# Shaping a minibinder against CheY

The surface this binder covers on CheY, a chemotaxis response regulator from Paracoccaceae, consists of one helix and the loops beside it. Isoleucines and a histidine line the helix, acidic residues sit near its start, and a neighboring loop presents a proline and an arginine.

Target: MPEDDRASDSVAFAAALTPSPDRPLRILVADDDEINRAIVTHIILERSDIQLTLVEDGRRALELAQTQRFDLLIFDLNMPHINGDRLIRHLRASQSLNSTSPMILFTAAVDASGILSGNRASALVDIVLPKPIRAASFLDAVGRLTGR

Starting binder: SKPLKDMNADELIVKLLALLKAAQEAKKNGDDKSEYRKEYEEAKKVVEKKIPSFTEAEAEIVKFLLERIKKALQ

Structure prediction before any mutation:
């Protein structure tokens, strides 16, 4: 086995950590509403630095989040099969690939004043945003959580 | 009660989403759509005047919603 070139490895490691427009932000969005998924797509239309993965239910979101690390995960609270609350708690488990990933919860927040204040998922996410999805609020939250 | 011409992009998006849902329900049920067509034409005129003041993302969203409403009203 050849001696490793730790100086070369250290340089390669440091270079991989350098901010680069060639490294896309990987964002997972789960929302069962076709219109909401389309709105998100249009919001990030000008963001060629974002690699967006859109799914329509929590089961598919869980499958992806168990096999890929994302820079940001965004979940609708109410989804079929696995709702956002259960999904977020599962992903925050210490052995989850995304256990420390930034997360946004979307909710129909008008009736959710009680949901936001008492919802266990809201305590586990970094930002809770109300629906309807607003472009300025969405992009601001992405920037705050990812630095981009 | 707020006139469409006085709404910002976010308020217009809320209105367009409500109109889309109503138009889709009318299409599903076979209901008369003439009032929704009137609402669509009014909203389209207002949006077209305001689009230069919207961000690109806001403009893309309102255009997308208008196209989906148009399809639902066909």
């Amino acid at each position: 086995m050849p001696e490793d070139d730790r100086a070369s490895d250290s340089v390669a490691f440091a270079a991989a950590l350098t901010p680069s427009p060639d490294r896309p932000l990987r964002i997972l969005v789960a929302d069962d509403d076709e219109i909401n998924r389309a709105i998100v797509t249009h919001i990030i239309l000008e963001r060629s630095d974002i690699q967006l993965t859109l799914v329509e239910d929590g089961r598919r979101a869980l499958e992806l989040a168990q096999t890929q690390r994302f820079d940001l995960l965004i979940f609708d609270l109410n989804m079929p099969h696995i709702n956002g609350d259960r999904l977020i708690r599962h992903l925050r488990a210490s052995q989850s690939l995304n256990s420390t990933s930034p997360m946004i919860l979307f909710t129909a927040a008008v009736d959710a004043s009680g949901i936001l204040s008492g919802n266990r998922a809201s305590a586990l996410v970094d930002i809770v945003l109300p629906k309807p999805i607003r472009a300025a609020s969405f992009l601001d939250a992405v920037g705050r959580l990812t630095g981009r | 009660s707020k006139p469409l011409k006085d709404m910002n992009a976010d308020e217009l998006i809320v209105k367009l989403l409500a109109l889309l849902k109503a138009a889709q329900e009318a299409k599903k049920n076979g209901d008369d759509k003439s009032e929704y067509r009137k609402e669509y034409e009014e909203a389209k005129k207002v949006v077209e005047k305001k689009i230069p003041s919207f961000t690109e993302a806001e403009a893309e969203i309102v255009k997308f919603l208008l196209e989906r409403i148009k399809k639902a009203l066909q």

The 74-residue binder meets this surface with its first and third helices. Each round mutates the best design so far and is compared with it. None of these binders has been made or tested, so all structures and outcomes are predictions.

## Round 1: A57Y

Binder A57, on helix 3, rests against target I43. With tyrosine in its place, the design ranks lower. No reliable pose emerges, so there are no new contacts to inspect. The ring may be too bulky for a spot that suits a methyl group, and alanine stays.

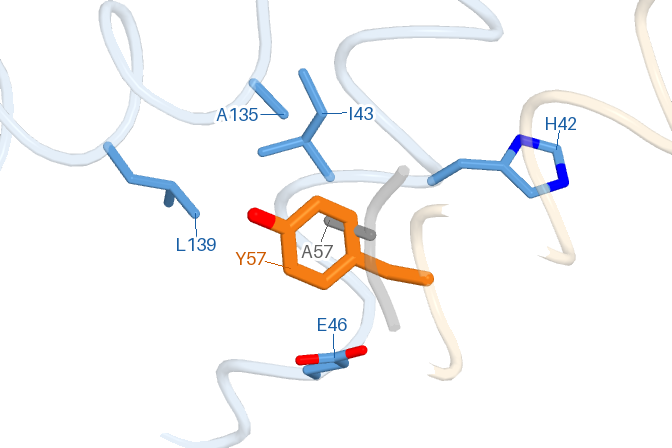
A57Y near target H42, I43 and E46, with the old side chain in gray, the new one in orange and target residues in blue. In every panel, a dashed line is a polar contact in that particular model; only those that persist from model to model count as bonds in the text.

## Round 2: L17Q

On helix 1, binder L17 leans on target I39. Computed binding goes up with glutamine, making this the best design so far. Q17 keeps the I39 contact. Its polar tip may be better suited than leucine to the edge of the neighboring target loop, though the contacts at this stage don't explain the gain.

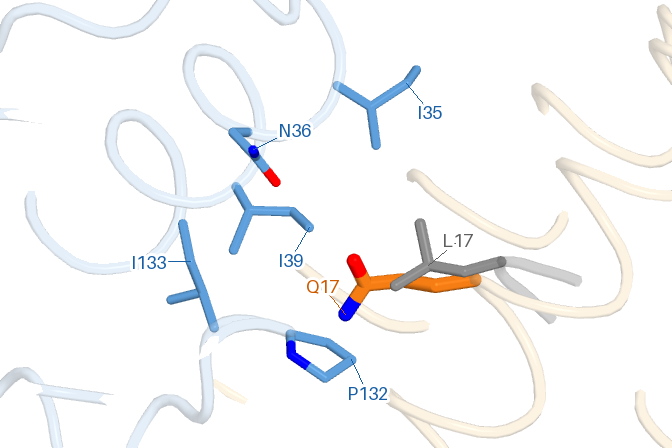
L17Q with target I35, N36, I39, P132 and I133.

## Round 3: A18I

Next door, binder A18 makes no consistent contact with the target. Changing it to isoleucine sends computed binding sharply up, and the mutation is kept.

I18 reaches target P132, whose ring offers a nonpolar surface. Binder Q17 now touches P132 too, V14 meets target R134, and D10 hydrogen-bonds to the backbone of target A136. The longer side chain probably helps seat helix 1 along the whole loop.

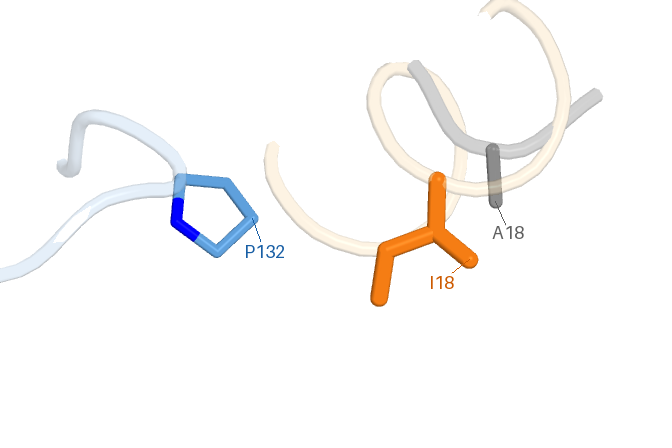
A18I beside target P132.

## Round 4: V14I

Binder V14, a turn earlier on helix 1, lies against target P132 and R134. Isoleucine ranks lower, so valine remains. I14 touches the same residues, but binder D10 loses its contact with R134 and a hydrogen bond to the backbone of target A135. The added carbon may nudge this end of the helix away from the loop.

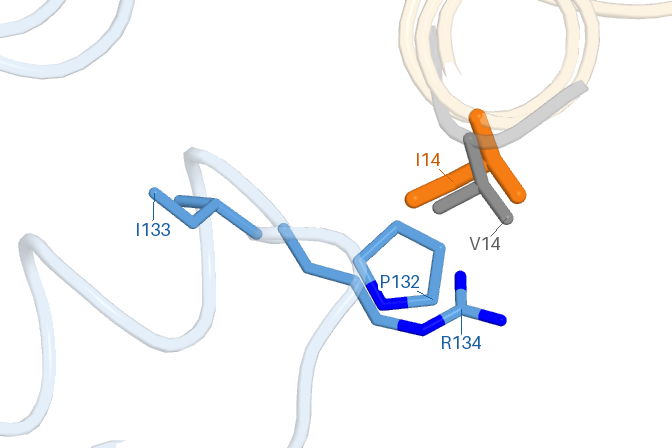
V14I with target P132, I133 and R134.

## Round 5: Q17D

In the best design so far, binder Q17 contacts target I39 and P132 and hydrogen-bonds to the backbone of I133. Aspartate makes computed binding go down steeply and is dropped. The complex has no dependable pose. Likely reasons are that aspartate is too short to make the same hydrogen bond and puts a charge beside nonpolar groups.

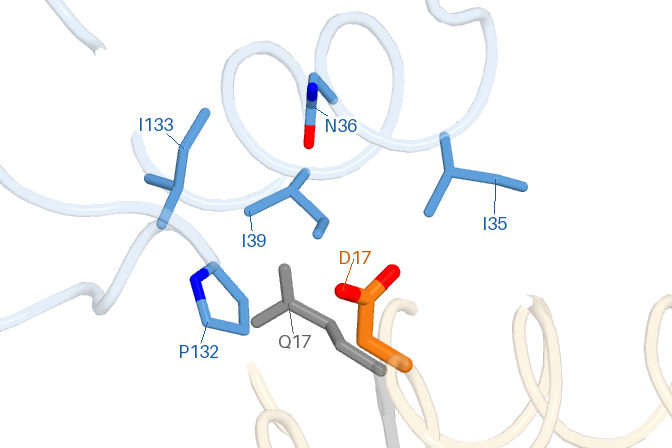
Q17D among target I35, N36, I39, P132 and I133.

## Round 6: R68D

Late in helix 3, binder R68 forms a salt bridge with target E34 and lies across I35. The aspartate variant ranks far lower, and arginine is retained. D68 still touches I35, but the salt bridge is gone, as are binder D10's contacts with target R134, A135 and A136. Repulsion from the acidic end of the target helix plausibly unsettles the wider interface.

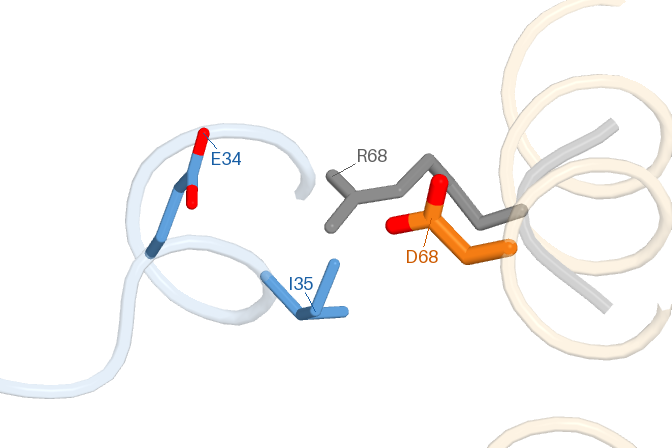
R68D next to target E34 and I35.

## Round 7: I61L

Binder I61, in the middle of helix 3, sits against target H42 and I43. Computed binding goes down with leucine, so I61 stays. L61 keeps H42 but trades I43 for I39, while binder D10 loses its hold on target R134 and A136. The two side chains are equal in size, which suggests that the position of the branch matters here.

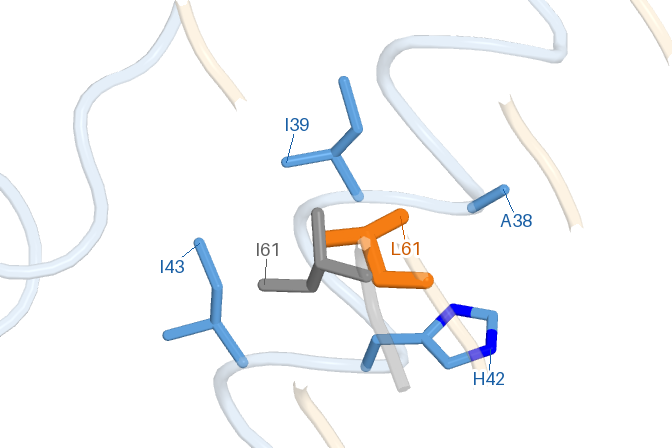
I61L facing target A38, I39, H42 and I43.

## Round 8: L65V

A turn further on, binder L65 only grazes target I35 and I39. Shortening it to valine makes the design rank much lower, and leucine is kept. V65 just brushes I39. Such faint contacts don't explain so large a drop. Leucine may support the binder's own fold, and valine is generally less comfortable in a helix.

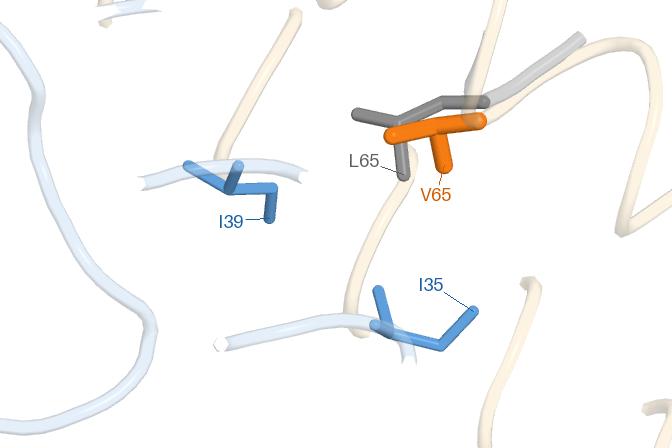
L65V near target I35 and I39.

## Round 9: K21S and R68S

Binder K21, on helix 1, forms a salt bridge with target D33, while R68 pairs with E34 and contacts I35. With serine at both positions, computed binding goes down, and neither mutation is adopted.

S21 has no lasting target contact, and S68 only skims I35. Losing positive charge opposite the acidic patch is a likely cause, but this round can't divide the cost between the mutations.

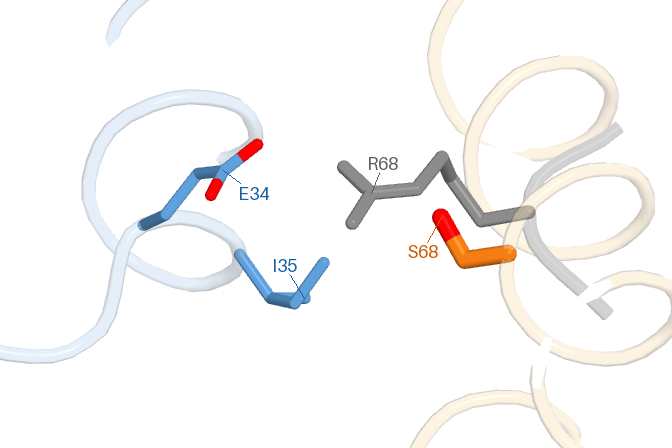
R68S with target E34 and I35.

## Round 10: E56H and E60D

Early in helix 3, binder E56 sits close to the like charge of target E46, and binder E60 touches target H42. The double mutant ranks about the same, leaving the best design so far in place. H56 hardly reaches E46, and D60 still contacts H42. Removing the apparent repulsion brings no net benefit in this pairing, perhaps because water already screens it.

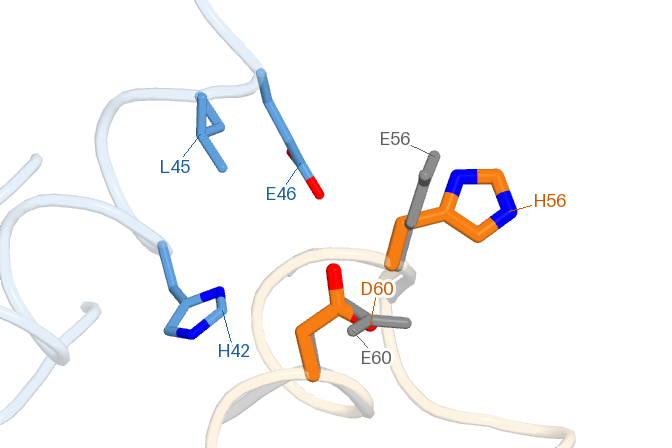
E56H and E60D with target H42, L45 and E46.

## Round 11: Q17L and E56K

Binder Q17 contacts target I39, P132 and the I133 backbone, and E56 still faces the negative charge of target E46. With leucine and lysine there, computed binding goes down a long way, and both are discarded.

K56 does form a salt bridge with E46. L17 keeps I39 and P132 but cannot hydrogen-bond through its side chain. Binder V14 also loses P132, and D10 its backbone hydrogen bonds. Round 2 makes Q17L the likelier cause, although E56K is never tried alone.

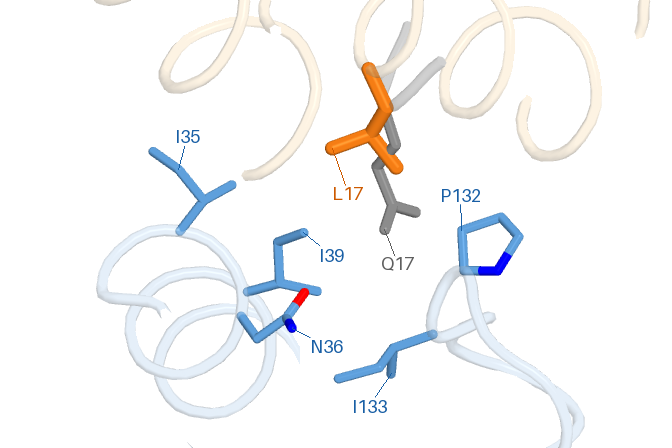
Q17L with target I35, N36, I39, P132 and I133.

## Round 12: K21G and E60A

These mutations trim binder K21, the partner of target D33, and binder E60, which rests on target H42. Computed binding is essentially unchanged, and the pair is not carried forward. G21 has no regular target contact, while A60 still touches H42. Unless the effects cancel, the K21 salt bridge is dispensable, which points toward R68S as the costly mutation in round 9.

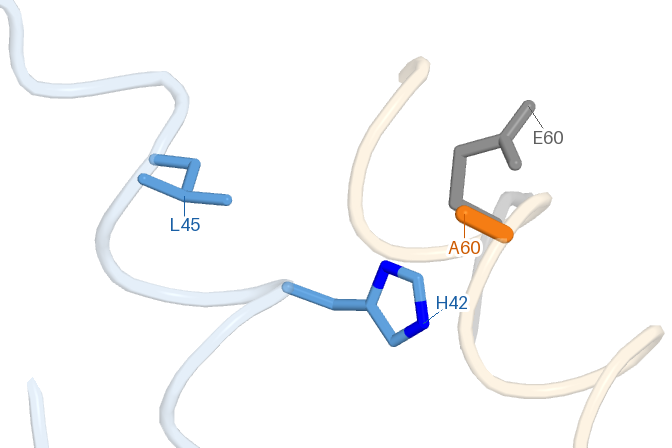
E60A near target H42 and L45.

## Round 13: E60R and F64L

On helix 3, binder E60 touches target H42, and F64 spreads over target I35, A38 and H42. Together, arginine and leucine rank higher and give us a new best design so far.

The binder shifts on the target. R60 forms a salt bridge with E34, and L64 lies against E34 and I35. Binder D10 leaves the loop to hydrogen-bond with H42, while binder I13 meets I39 and E58 meets H42. The new charge pairing could explain the gain, but this round alone can't separate the mutations.

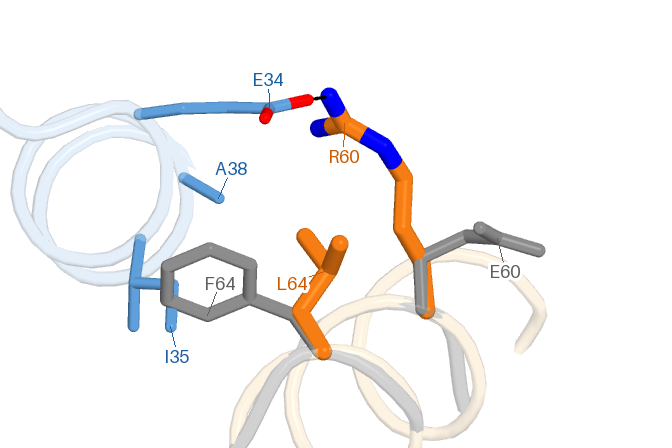
E60R and F64L with target E34, I35 and A38, the old binder superimposed on the new pose.

## Round 14: L64F

Binder L64, now against target E34 and I35, returns to phenylalanine while R60 remains. The ranking holds about level, so L64 stays.

The pose moves again. F64 covers I35, A38 and H42, and binder D10 returns to the backbone of A135 and A136, while the new D10, I13 and E58 contacts disappear. Position 64 seems to steer the pose, and E60R probably supplies most of the previous round's gain.

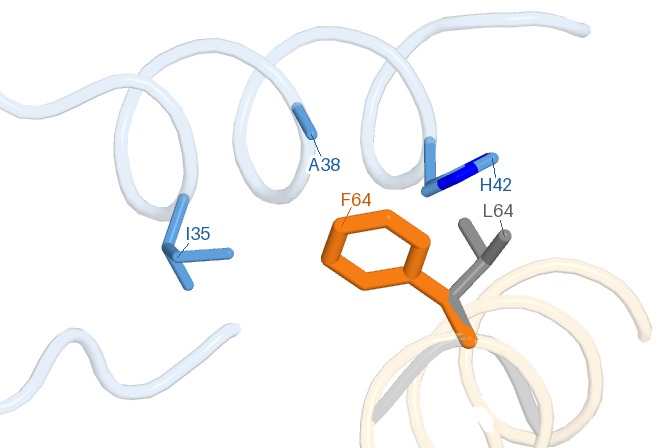
L64F with target I35, A38 and H42, the old binder overlaid on the new pose.

## Round 15: L64V

The same binder leucine, touching target E34 and I35, becomes valine. Computed binding goes down, and the mutation is set aside. V64 reaches only I35. Binder I61 picks up a contact with I35, but Q17 loses its hydrogen bond to target I133. Since leucine and phenylalanine both serve here, valine is probably too short.

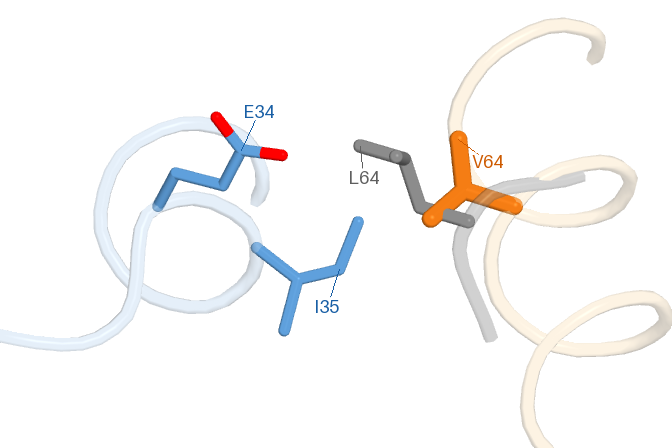
L64V beside target E34 and I35.

## Round 16: I61L and L64F

Binder I61 now contacts target A38, I39 and H42, and L64 contacts E34 and I35. This combination ranks far lower and is not kept.

In a shifted pose, L61 loses A38 and F64 covers I35 and A38. Binder L20 gains I35 and R68 pairs with E34, but the D10, I13 and E58 contacts with the target helix vanish. L64F alone is about neutral, so leucine's shape at 61 is the likely problem, echoing round 7.

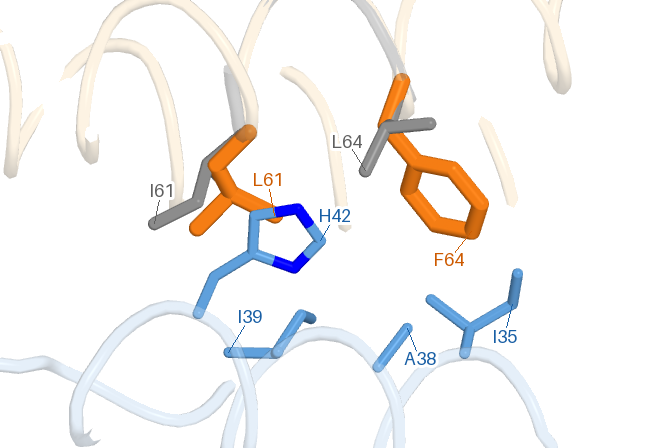
I61L and L64F with target I35, A38, I39 and H42, the old binder aligned to the new pose.

## Round 17: K45A

Binder K45, on helix 2, has no stable contact with the target. Alanine leaves computed binding about where it was, and lysine remains. A45 makes no stable contact either, as expected for a position away from the interface.

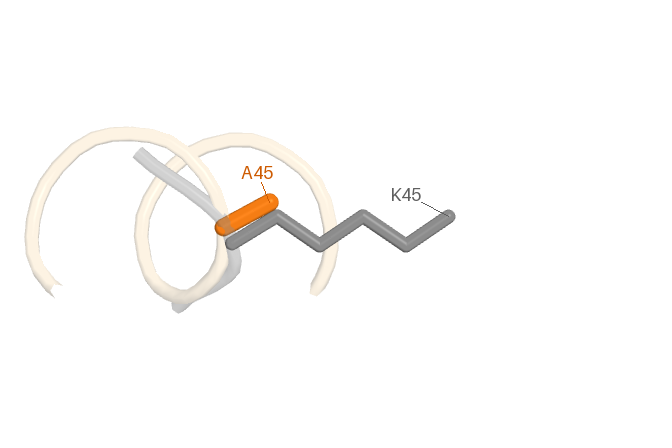
K45A, with no target residue close enough to draw.

## What this target wants from a binder

The overall best is the round 13 design, carrying L17Q, A18I, E60R and F64L. It ranks far higher than the starting binder, and its interface is predicted with confidence.

Final binder: SKPLKDMNADELIVKLQILLKAAQEAKKNGDDKSEYRKEYEEAKKVVEKKIPSFTEAEARIVKLLLERIKKALQ

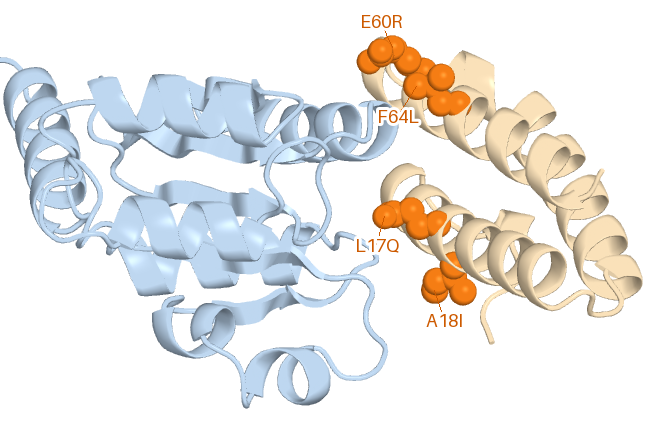
The final complex, with the target in pale blue, the binder in pale orange and side chains that differ from the start as orange spheres.

On binder helix 1, the predictions favor isoleucine at 18 to cover target P132, a compact valine at 14 against R134, and glutamine at 17, which both touches I39 and hydrogen-bonds to the I133 backbone.

On helix 3, they favor nonpolar side chains fitted to the target helix: isoleucine at 61 against A38, I39 and H42, leucine or phenylalanine at 64, and leucine at 65 by I35. Arginines at 60 and 68 complement the acidic patch, pairing with target E34 and D33 respectively in the final model. Binder positions 21 and 45 appear to matter less.

The predictions argue against aspartate at 17 or 68, a bulky ring at 57, extra size at 14, leucine at 61, and valine at 64 or 65.